Biochemist: The binder covers a mixed surface: a greasy patch of strands and loops, with basic side chains along one side and a few acidic ones nearby. The target is the molybdopterin converting factor from Halobacteria, possibly one domain of it, and the binder is a 65-residue minibinder.

Target sequence: MELELRFFATFREAVGQKEVRRTVADGLSVGDALSELEAEYDGLEGKLLEDGSIRPQLSVLKNGRDVAHMAGTDTILEDGDRLSVFPPVAGG

Starting binder sequence: HLSPSEEELVLKPILLAAVEGFANIYYKNGDVEGSRRLSRRLEKVFSPELVEDIKEVGKDVVENQ

Folding the sequences together gives this model.
């Protein structure tokens, strides 16, 4: 299945582009998708997951909705889903 | 006094509420004045570039891609 990934702020710099289309296994969870991204991009290594959970200051949004309000890392991704990843946001 | 990590935890709910705010504006078929007002308020806290990113993500809620 195909995912549309968007990276913002410092994550955009770490990935080197804002938008990435990625082919992944059908039924992939958000947690597995984030793990794959950490393995693919050196600048993301250790930045997304902590002890198998999304780091609490991050915003990981599936189609504009925070996955922390769904099943978190267990949230299942579907074909054509947009996954937007914001790093910890700070004032200024 | 807020530490940087405490500030980040306070700002995350604001970011998420802003996504919802732009989603509602987009759902109402482009309330341009509402969008400008929300953008001005958010630019007091977030950079203009981040506000544009938030607005873009708000459209995902309605487009349901």
């Amino acid at each position: 299945m195909e995912l549309e990934l968007r990276f913002f702020a410092t994550f955009r710099e770490a990935v080197g582009q804002k938008e990435v289309r990625r082919t992944v296994a059908d039924g992939l969870s958000v947690g597995d998708a984030l793990s794959e991204l950490e393995a693919e991009y050196d600048g993301l290594e250790g930045k997304l997951l902590e002890d198998g959970s999304i780091r609490p200051q991050l915003s990981v949004l599936k189609n504009g909705r925070d996955v922390a309000h769904m099943a978190g890392t267990d949230t299942i991704l579907e074909d054509g889903d947009r996954l937007s990843v914001f790093p910890p946001v700070a004032g200024g | 006094h807020l530490s940087p990590s405490e500030e980040e935890l306070v700002l995350k709910p604001i970011l998420l509420a802003a996504v919802e705010g732009f989603a509602n504006i987009y759902y109402k078929n482009g309330d341009v004045e509402g969008s400008r007002r929300l953008s001005r308020r958010l630019e007091k806290v977030f950079s203009p570039e981040l506000v544009e990113d938030i607005k873009e993500v708000g459209k995902d809620v309605v487009e349901n891609q």

What holds the two together at the outset?

Structural biologist: Helices 1 and 3 of the binder do most of the work. Binder Leu15, Leu50 and Val57 lie against target Phe86, and binder Leu16 against target Leu61. Binder Glu56 and Asp60 pair with target Arg6, while binder Lys12 pairs with target Asp66. All structures and binding effects discussed here are calculated, not measured in a laboratory.

Biochemist: Take the first design: leucine 9 to phenylalanine in helix 1, phenylalanine 46 to lysine in a loop, and isoleucine 54 to phenylalanine in helix 3. How does it fare?

Structural biologist: The modelled interface deteriorates sharply, so the parent sequence stays. Leu9 had rested on target Pro56 and Gln57, while Phe46 and Ile54 only grazed target Val89 and Phe86. The new complex has no reliable predicted placement, so the new contacts can't be read. Putting a charged lysine beside greasy Val89 may hurt, but the three mutations can't be separated.

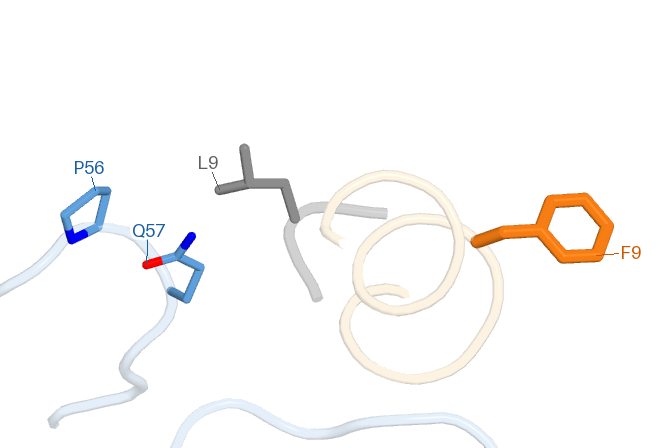
Binder leucine 9 to phenylalanine, laid onto the earlier pose near target Pro56 and Gln57, with the old side chain gray, the new one orange and the target's residues blue. Each close-up shows one of several predicted models, with close polar atoms joined by dashes; a bond that most other predictions lack is treated as absent in the text.

Biochemist: Next, lysine 12 to leucine in helix 1, with glutamate 56 to leucine and glutamate 63 to methionine in helix 3?

Structural biologist: Computed binding goes down a long way, and the parent sequence is kept. Lys12 had paired with target Asp66 and hydrogen-bonded to the backbone of target Pro56 and Leu58. Glu56 had paired with target Arg6 and Lys18, despite sitting near the like-charged Glu19, and Glu63 lightly met target Arg82. The model gives no trustworthy pose for the variant. Leucine and methionine can't replace those charge pairs, which is a likely reason for the fall.

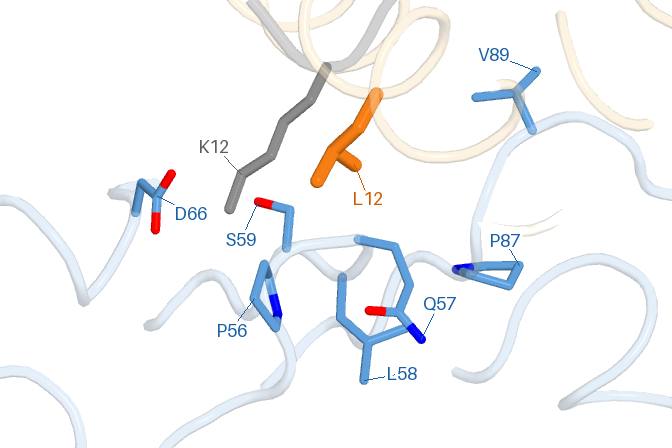
Binder lysine 12 to leucine, with target Pro56, Gln57, Leu58, Ser59, Asp66, Pro87 and Val89.

Biochemist: What about glutamate 7 to asparagine in helix 1 and isoleucine 54 to proline in helix 3?

Structural biologist: The modelled interface deteriorates severely, and the parent sequence is unchanged. Glu7 had hydrogen-bonded to the backbone of target Gly91, and Ile54 had made slight contact with target Phe86. The prediction no longer settles on a dependable arrangement. Proline tends to disrupt helices, so it may be the larger problem, though nothing here isolates it.

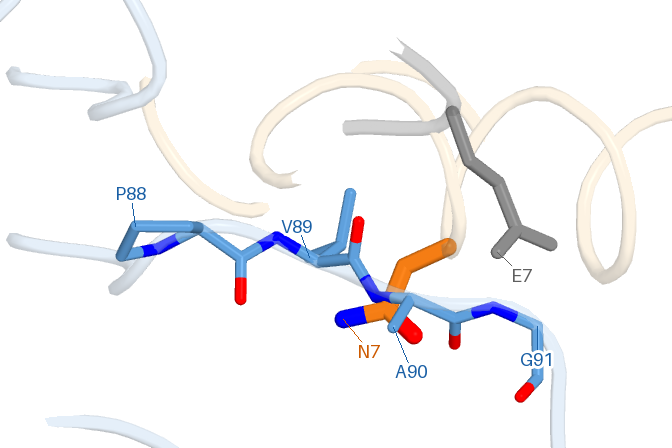
Binder glutamate 7 to asparagine, laid onto the earlier pose near target Pro88, Val89, Ala90 and Gly91.

Biochemist: Now glutamate 8 to glutamine in helix 1, together with valine 61 to isoleucine in helix 3?

Structural biologist: Computed binding goes up, and this design becomes the parent sequence. Residue 8 keeps target Gln57 and Pro88, and as glutamine it also reaches Val89, hydrogen-bonding to its backbone. Residue 61 keeps target Gly64 and adds Arg65, plausibly because isoleucine is larger than valine. Leu9 loses Gln57 and Leu15 loses Val89, so the gain isn't uniform, and the two mutations share the credit.

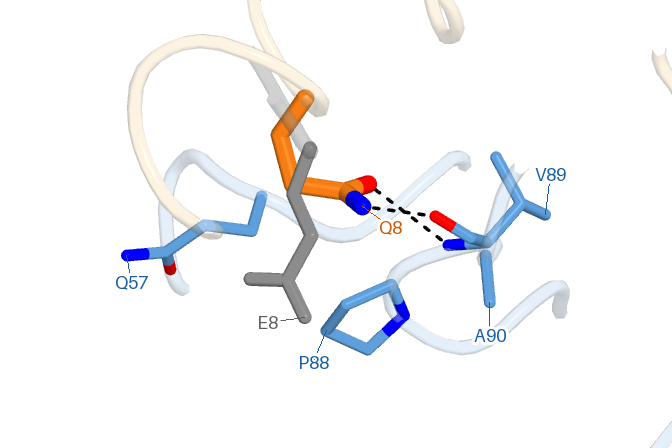
Binder glutamate 8 to glutamine, with target Gln57, Pro88, Val89 and Ala90.

Biochemist: Then glutamate 7 to isoleucine, with glutamine 8 returned to glutamate?

Structural biologist: The modelled interface improves again, and both mutations carry forward. At the mutated positions, though, contacts thin out. Residue 7 gives up its hydrogen bond and only brushes target Gly91, while residue 8 loses Val89 but keeps Gln57 and Pro88. Nearby, Leu9 regains Gln57, Leu15 regains Val89, and Lys12 again bonds to the backbone of Pro56. Those recoveries may help, but the contacts don't settle the cause.

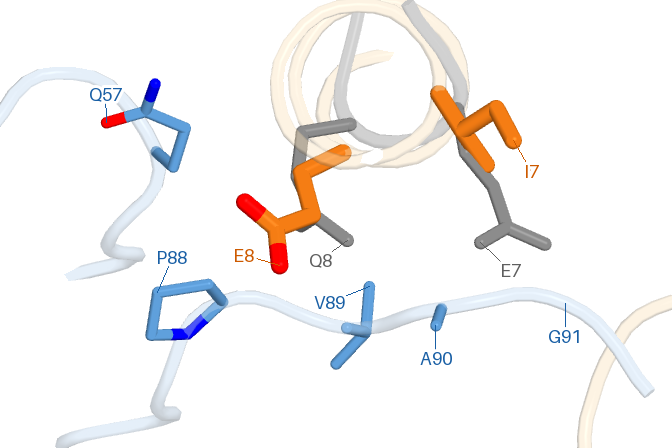
Binder glutamine 8 to glutamate and glutamate 7 to isoleucine, with target Gln57, Pro88, Val89, Ala90 and Gly91.

Biochemist: Suppose valine 45 in helix 2 becomes isoleucine and aspartate 60 in helix 3 becomes glutamate?

Structural biologist: Computed binding goes down, so the parent sequence stands. Residue 45 goes from a light touch on target Gly91 and Gly92 to a backbone-to-backbone hydrogen bond with Gly92. Residue 60 still pairs with target Arg6 but loses its charge pairing with Arg82. That loss may outweigh the gain, although the acid's charge is unchanged and only its length differs.

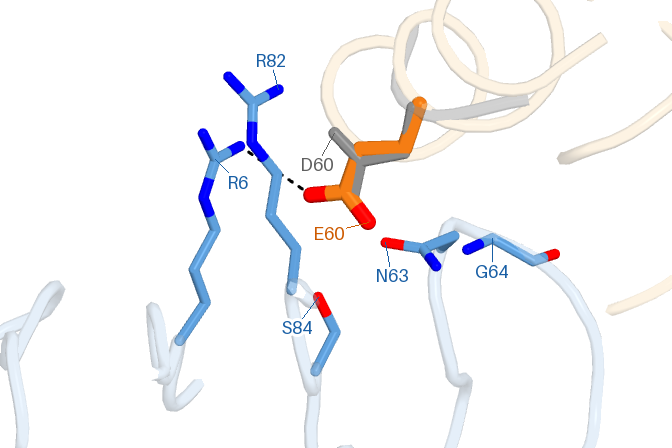
Binder aspartate 60 to glutamate, with target Arg6, Asn63, Gly64, Arg82 and Ser84.

Biochemist: How about leucine 16 to asparagine in helix 1 and aspartate 53 to tyrosine in helix 3?

Structural biologist: The modelled interface deteriorates drastically, and neither mutation is kept. Leu16 had covered target Leu61 and touched Asp66, while Asp53 lay against target Phe8. No believable pose emerges for the variant. Polar asparagine is a poor match for Leu61, which may contribute, but the tyrosine could matter as much.

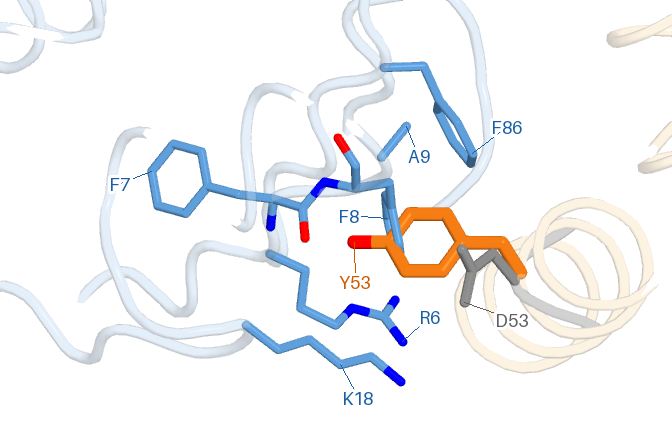
Binder aspartate 53 to tyrosine, laid onto the earlier pose near target Arg6, Phe7, Phe8, Ala9, Lys18 and Phe86.

Biochemist: Next come alanine 18 to glycine in helix 1 and glutamate 63 to aspartate in helix 3?

Structural biologist: Computed binding goes up, making this the new parent sequence. Residue 18 has no steady target contact before or after. Residue 63 keeps its salt bridge with target Arg82 and now also rests against it. Retaining the negative charge probably suits that arginine, but the share owed to glycine is unknown.

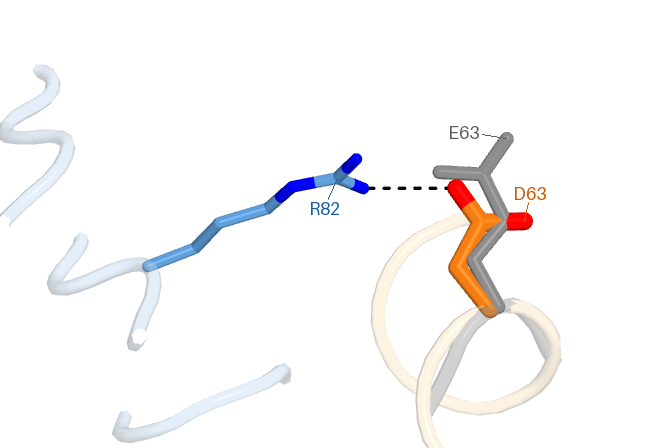
Binder glutamate 63 to aspartate beside target Arg82.

Biochemist: What do leucine 11 to lysine and asparagine 24 to arginine do, both in helix 1?

Structural biologist: The modelled interface deteriorates, and the parent sequence is retained. Residue 11 keeps target Val89 but loses Ala90, while residue 24 has no steady contact in either version. Glu8 gains hydrogen bonds to the backbone of Val89 and Ala90, yet Lys12 loses its bond to Pro56 and Leu15 loses Val89. Swapping a greasy side chain for a charged one may cost something here, but arginine 24 came with it.

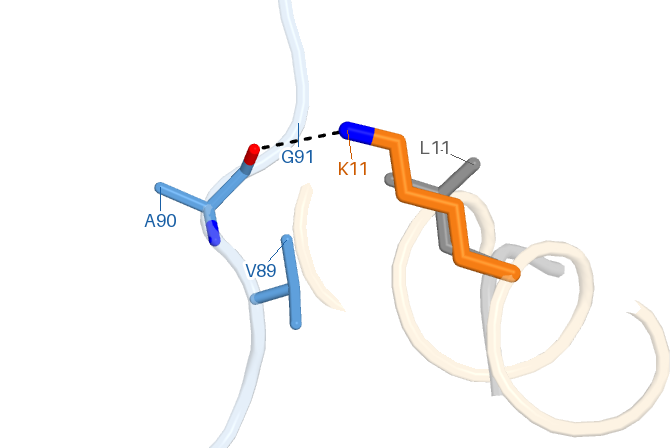
Binder leucine 11 to lysine, with target Val89, Ala90 and Gly91.

Biochemist: And leucine 15 to isoleucine in helix 1, with phenylalanine 46 to isoleucine in the loop?

Structural biologist: Computed binding goes down, and the parent sequence remains. Residue 15 holds target Phe86 but trades Val89 for Ser59. Residue 46 gives up Val89 for a faint touch on Ala90, perhaps because isoleucine is smaller than phenylalanine. Leu9 also loses Pro56 and Gln57, which a new contact between Ile54 and Phe86 doesn't offset.

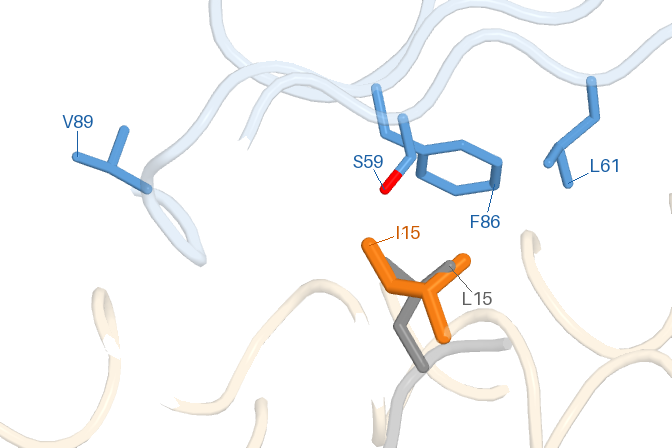
Binder leucine 15 to isoleucine, with target Ser59, Leu61, Phe86 and Val89.

Biochemist: Consider leucine 16 to phenylalanine in helix 1 and glutamate 56 to histidine in helix 3.

Structural biologist: The modelled interface deteriorates, so neither mutation carries forward. Phenylalanine 16 keeps target Leu61 and Asp66 and adds Ser59. Histidine 56, however, loses the salt bridges to target Arg6 and Lys18, and Lys12 loses its pairing with Asp66. Losing an acid opposite two basic residues is a reasonable explanation, though the pair wasn't split.

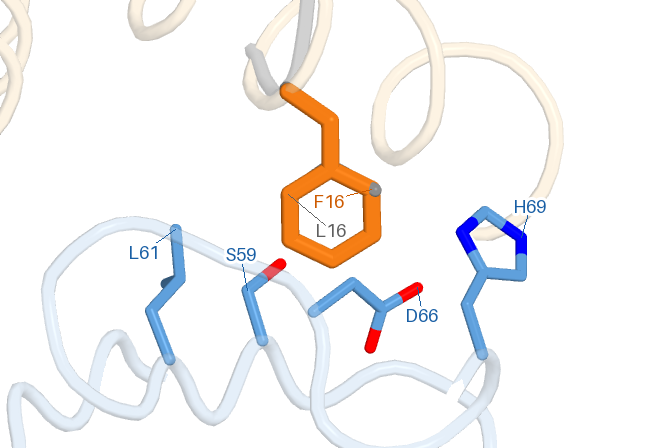
Binder leucine 16 to phenylalanine, with target Ser59, Leu61, Asp66 and His69.

Biochemist: What happens with valine 57 to leucine and aspartate 63 to asparagine, both in helix 3?

Structural biologist: Computed binding goes down heavily, and the parent sequence holds. Leucine 57 stays on target Phe8 and Phe86, swapping Ser84 for Leu61. Asparagine 63 loses target Arg82 altogether, as might be expected once the charge is gone. Leu16 also loses Leu61, and Val19 loses Gly64.

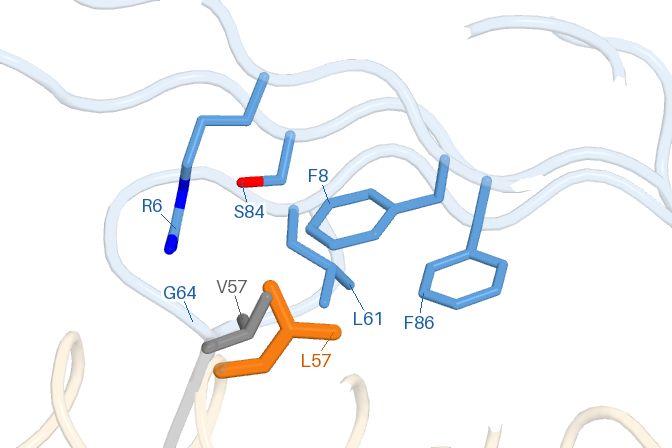
Binder valine 57 to leucine, with target Arg6, Phe8, Leu61, Gly64, Ser84 and Phe86.

Biochemist: Then valine 19 to phenylalanine in helix 1 and isoleucine 54 to asparagine in helix 3?

Structural biologist: The modelled interface deteriorates very badly, and the parent sequence stays put. Val19 had sat against target Gly64, and Ile54 had lightly met Phe86. The variant's placement is too uncertain to interpret. Phenylalanine may be too bulky beside Gly64, but polar asparagine near Phe86 is an equally open suspect.

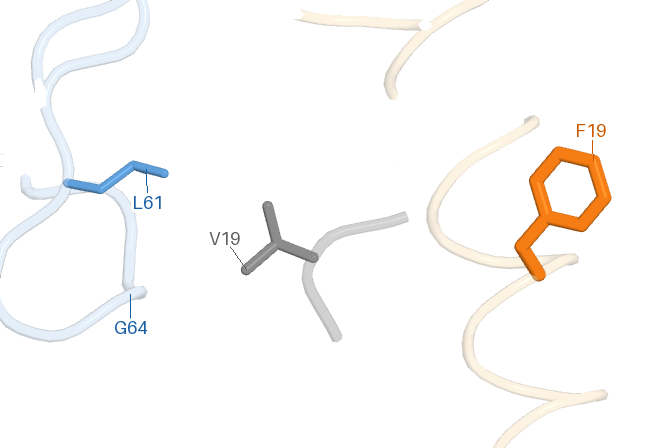
Binder valine 19 to phenylalanine, laid onto the earlier pose near target Leu61 and Gly64.

Biochemist: How do isoleucine 7 to leucine in helix 1 and asparagine 64 to methionine at the end of helix 3 compare?

Structural biologist: Computed binding stays about level, so the parent sequence isn't replaced. Residue 7 grazes target Gly91 either way. Residue 64 loses its hydrogen bond to target Asn63 but still lies against it and adds Arg82. The lost polar contact and the added one may roughly cancel.

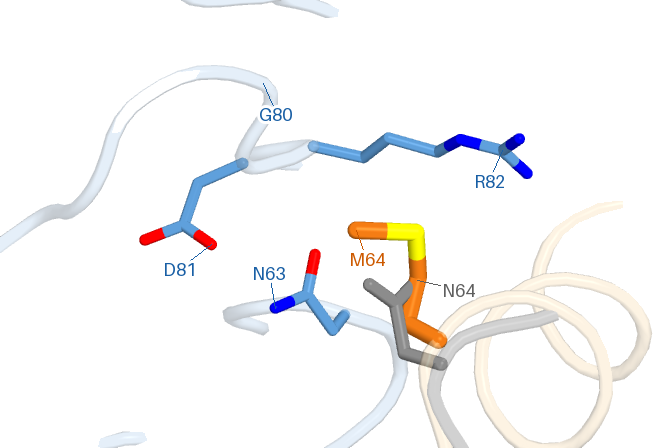
Binder asparagine 64 to methionine, with target Asn63, Gly80, Asp81 and Arg82.

Biochemist: What of glycine 21 to alanine in helix 1, with aspartate 60 to glutamate tried again on the current parent?

Structural biologist: The modelled interface deteriorates, and the parent sequence is kept. Residue 21 has no steady target contact in either form. Glutamate 60 again keeps target Arg6 and loses the salt bridge to Arg82, despite new hydrogen bonds to Ser84 and the backbone of Gly64. Asp63 also stops resting against Arg82. The weaker hold on that arginine fits the drop, as it did with the earlier partner mutation.

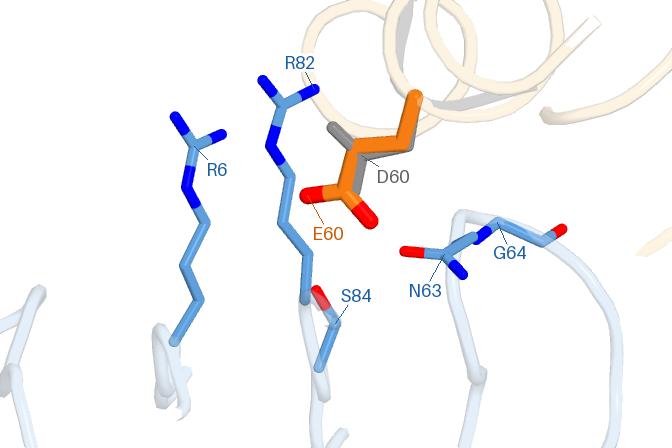
Binder aspartate 60 to glutamate, with target Arg6, Asn63, Gly64, Arg82 and Ser84.

Biochemist: Next, valine 57 to lysine in helix 3 and glutamine 65 to arginine at the chain's end?

Structural biologist: Computed binding goes down dramatically, leaving the parent sequence in place. Val57 had nestled against target Phe8, Ser84 and Phe86, whereas Gln65 had no steady contact. The model can't place the variant with confidence. A charged lysine between two phenylalanines is the likelier culprit, though arginine 65 isn't excluded.

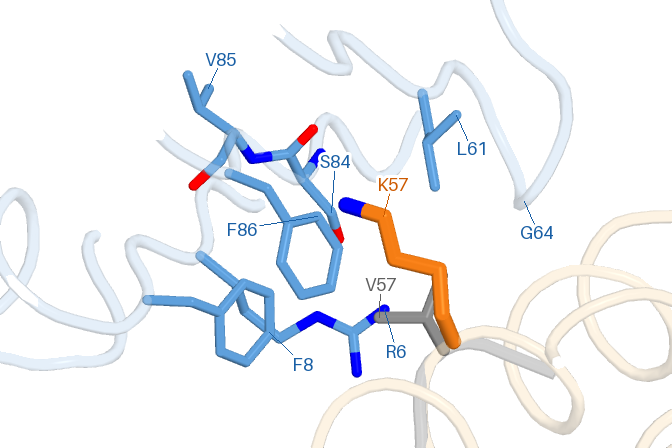
Binder valine 57 to lysine, laid onto the earlier pose near target Arg6, Phe8, Leu61, Gly64, Ser84, Val85 and Phe86.

Biochemist: Now leucine 11 to lysine and proline 13 to glutamate in helix 1, plus serine 39 to alanine in helix 2?

Structural biologist: The modelled interface improves, and all three mutations enter the parent sequence. Here lysine 11 keeps both target Val89 and Ala90 and hydrogen-bonds to the backbone of Ala90. Residues 13 and 39 have no steady target contact before or after. Replacing a proline within a helix may steady the binder itself, but no variant isolates that.

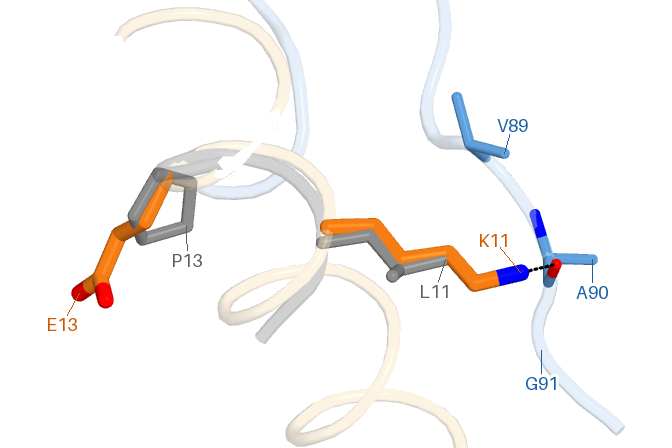
Binder leucine 11 to lysine and proline 13 to glutamate, with target Val89, Ala90 and Gly91.

Biochemist: And isoleucine 61 to tyrosine with aspartate 63 to glutamine, both in helix 3?

Structural biologist: Computed binding goes down, and the parent sequence stands. Tyrosine 61 keeps target Gly64 and Arg65, and its backbone gains a hydrogen bond to Arg65. Glutamine 63 merely skims Arg82, its salt bridge gone, and Glu20 loses its own with Arg65. Neutral glutamine can't replace the acid's charge, which may explain the decline.

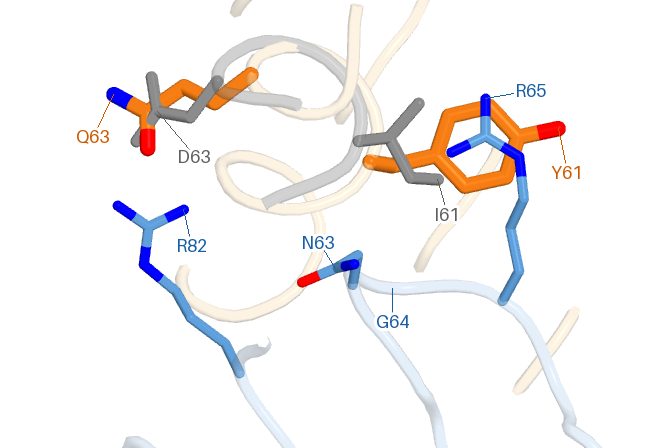
Binder isoleucine 61 to tyrosine and aspartate 63 to glutamine, with target Asn63, Gly64, Arg65 and Arg82.

Biochemist: Which sequence is best overall?

Structural biologist: It's the design that brought in lysine 11, glutamate 13 and alanine 39. It also carries isoleucine 7, glycine 18, isoleucine 61 and aspartate 63, and its computed binding is far above the starting design's.

Final binder sequence: HLSPSEIELVKKEILLAGVEGFANIYYKNGDVEGSRRLARRLEKVFSPELVEDIKEVGKDIVDNQ

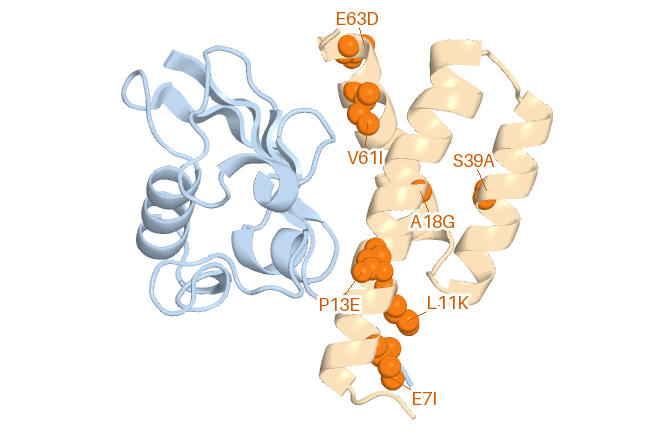
The whole final complex, with the target pale blue, the binder pale orange, and the side chains that differ from the start shown as orange spheres.

Biochemist: So what does this target want from a binder?

Structural biologist: The predictions favor a greasy core with charges matched around it. Binder Leu15, Leu50 and Val57 cover target Phe86, Val57 also meets Phe8, and Leu16 and Val19 meet Leu61. Every replacement tried at 15, 16, 19 and 57 came in a losing design, though always with a partner mutation. Leu50 was never varied.

Around that core, the predictions favor acids at 56, 60 and 63, facing target Arg6, Lys18 and Arg82. Neutral residues at 56 or 63 appeared only in losing designs. At 60, aspartate looks preferable to glutamate, which lost the Arg82 pairing both times. Lys12 suits Asp66, and its one replacement, leucine, came in a design that fell sharply.

Some positions are more forgiving or less clear. Residue 7 can be isoleucine or leucine, and residue 8 glutamate or glutamine. Lysine 11 appeared in one weaker design and one stronger one, so its value seems to depend on its companions. What to avoid, on these predictions, is removing the acids near the arginines, putting polar or charged side chains into the greasy core, and placing proline at 54 in helix 3.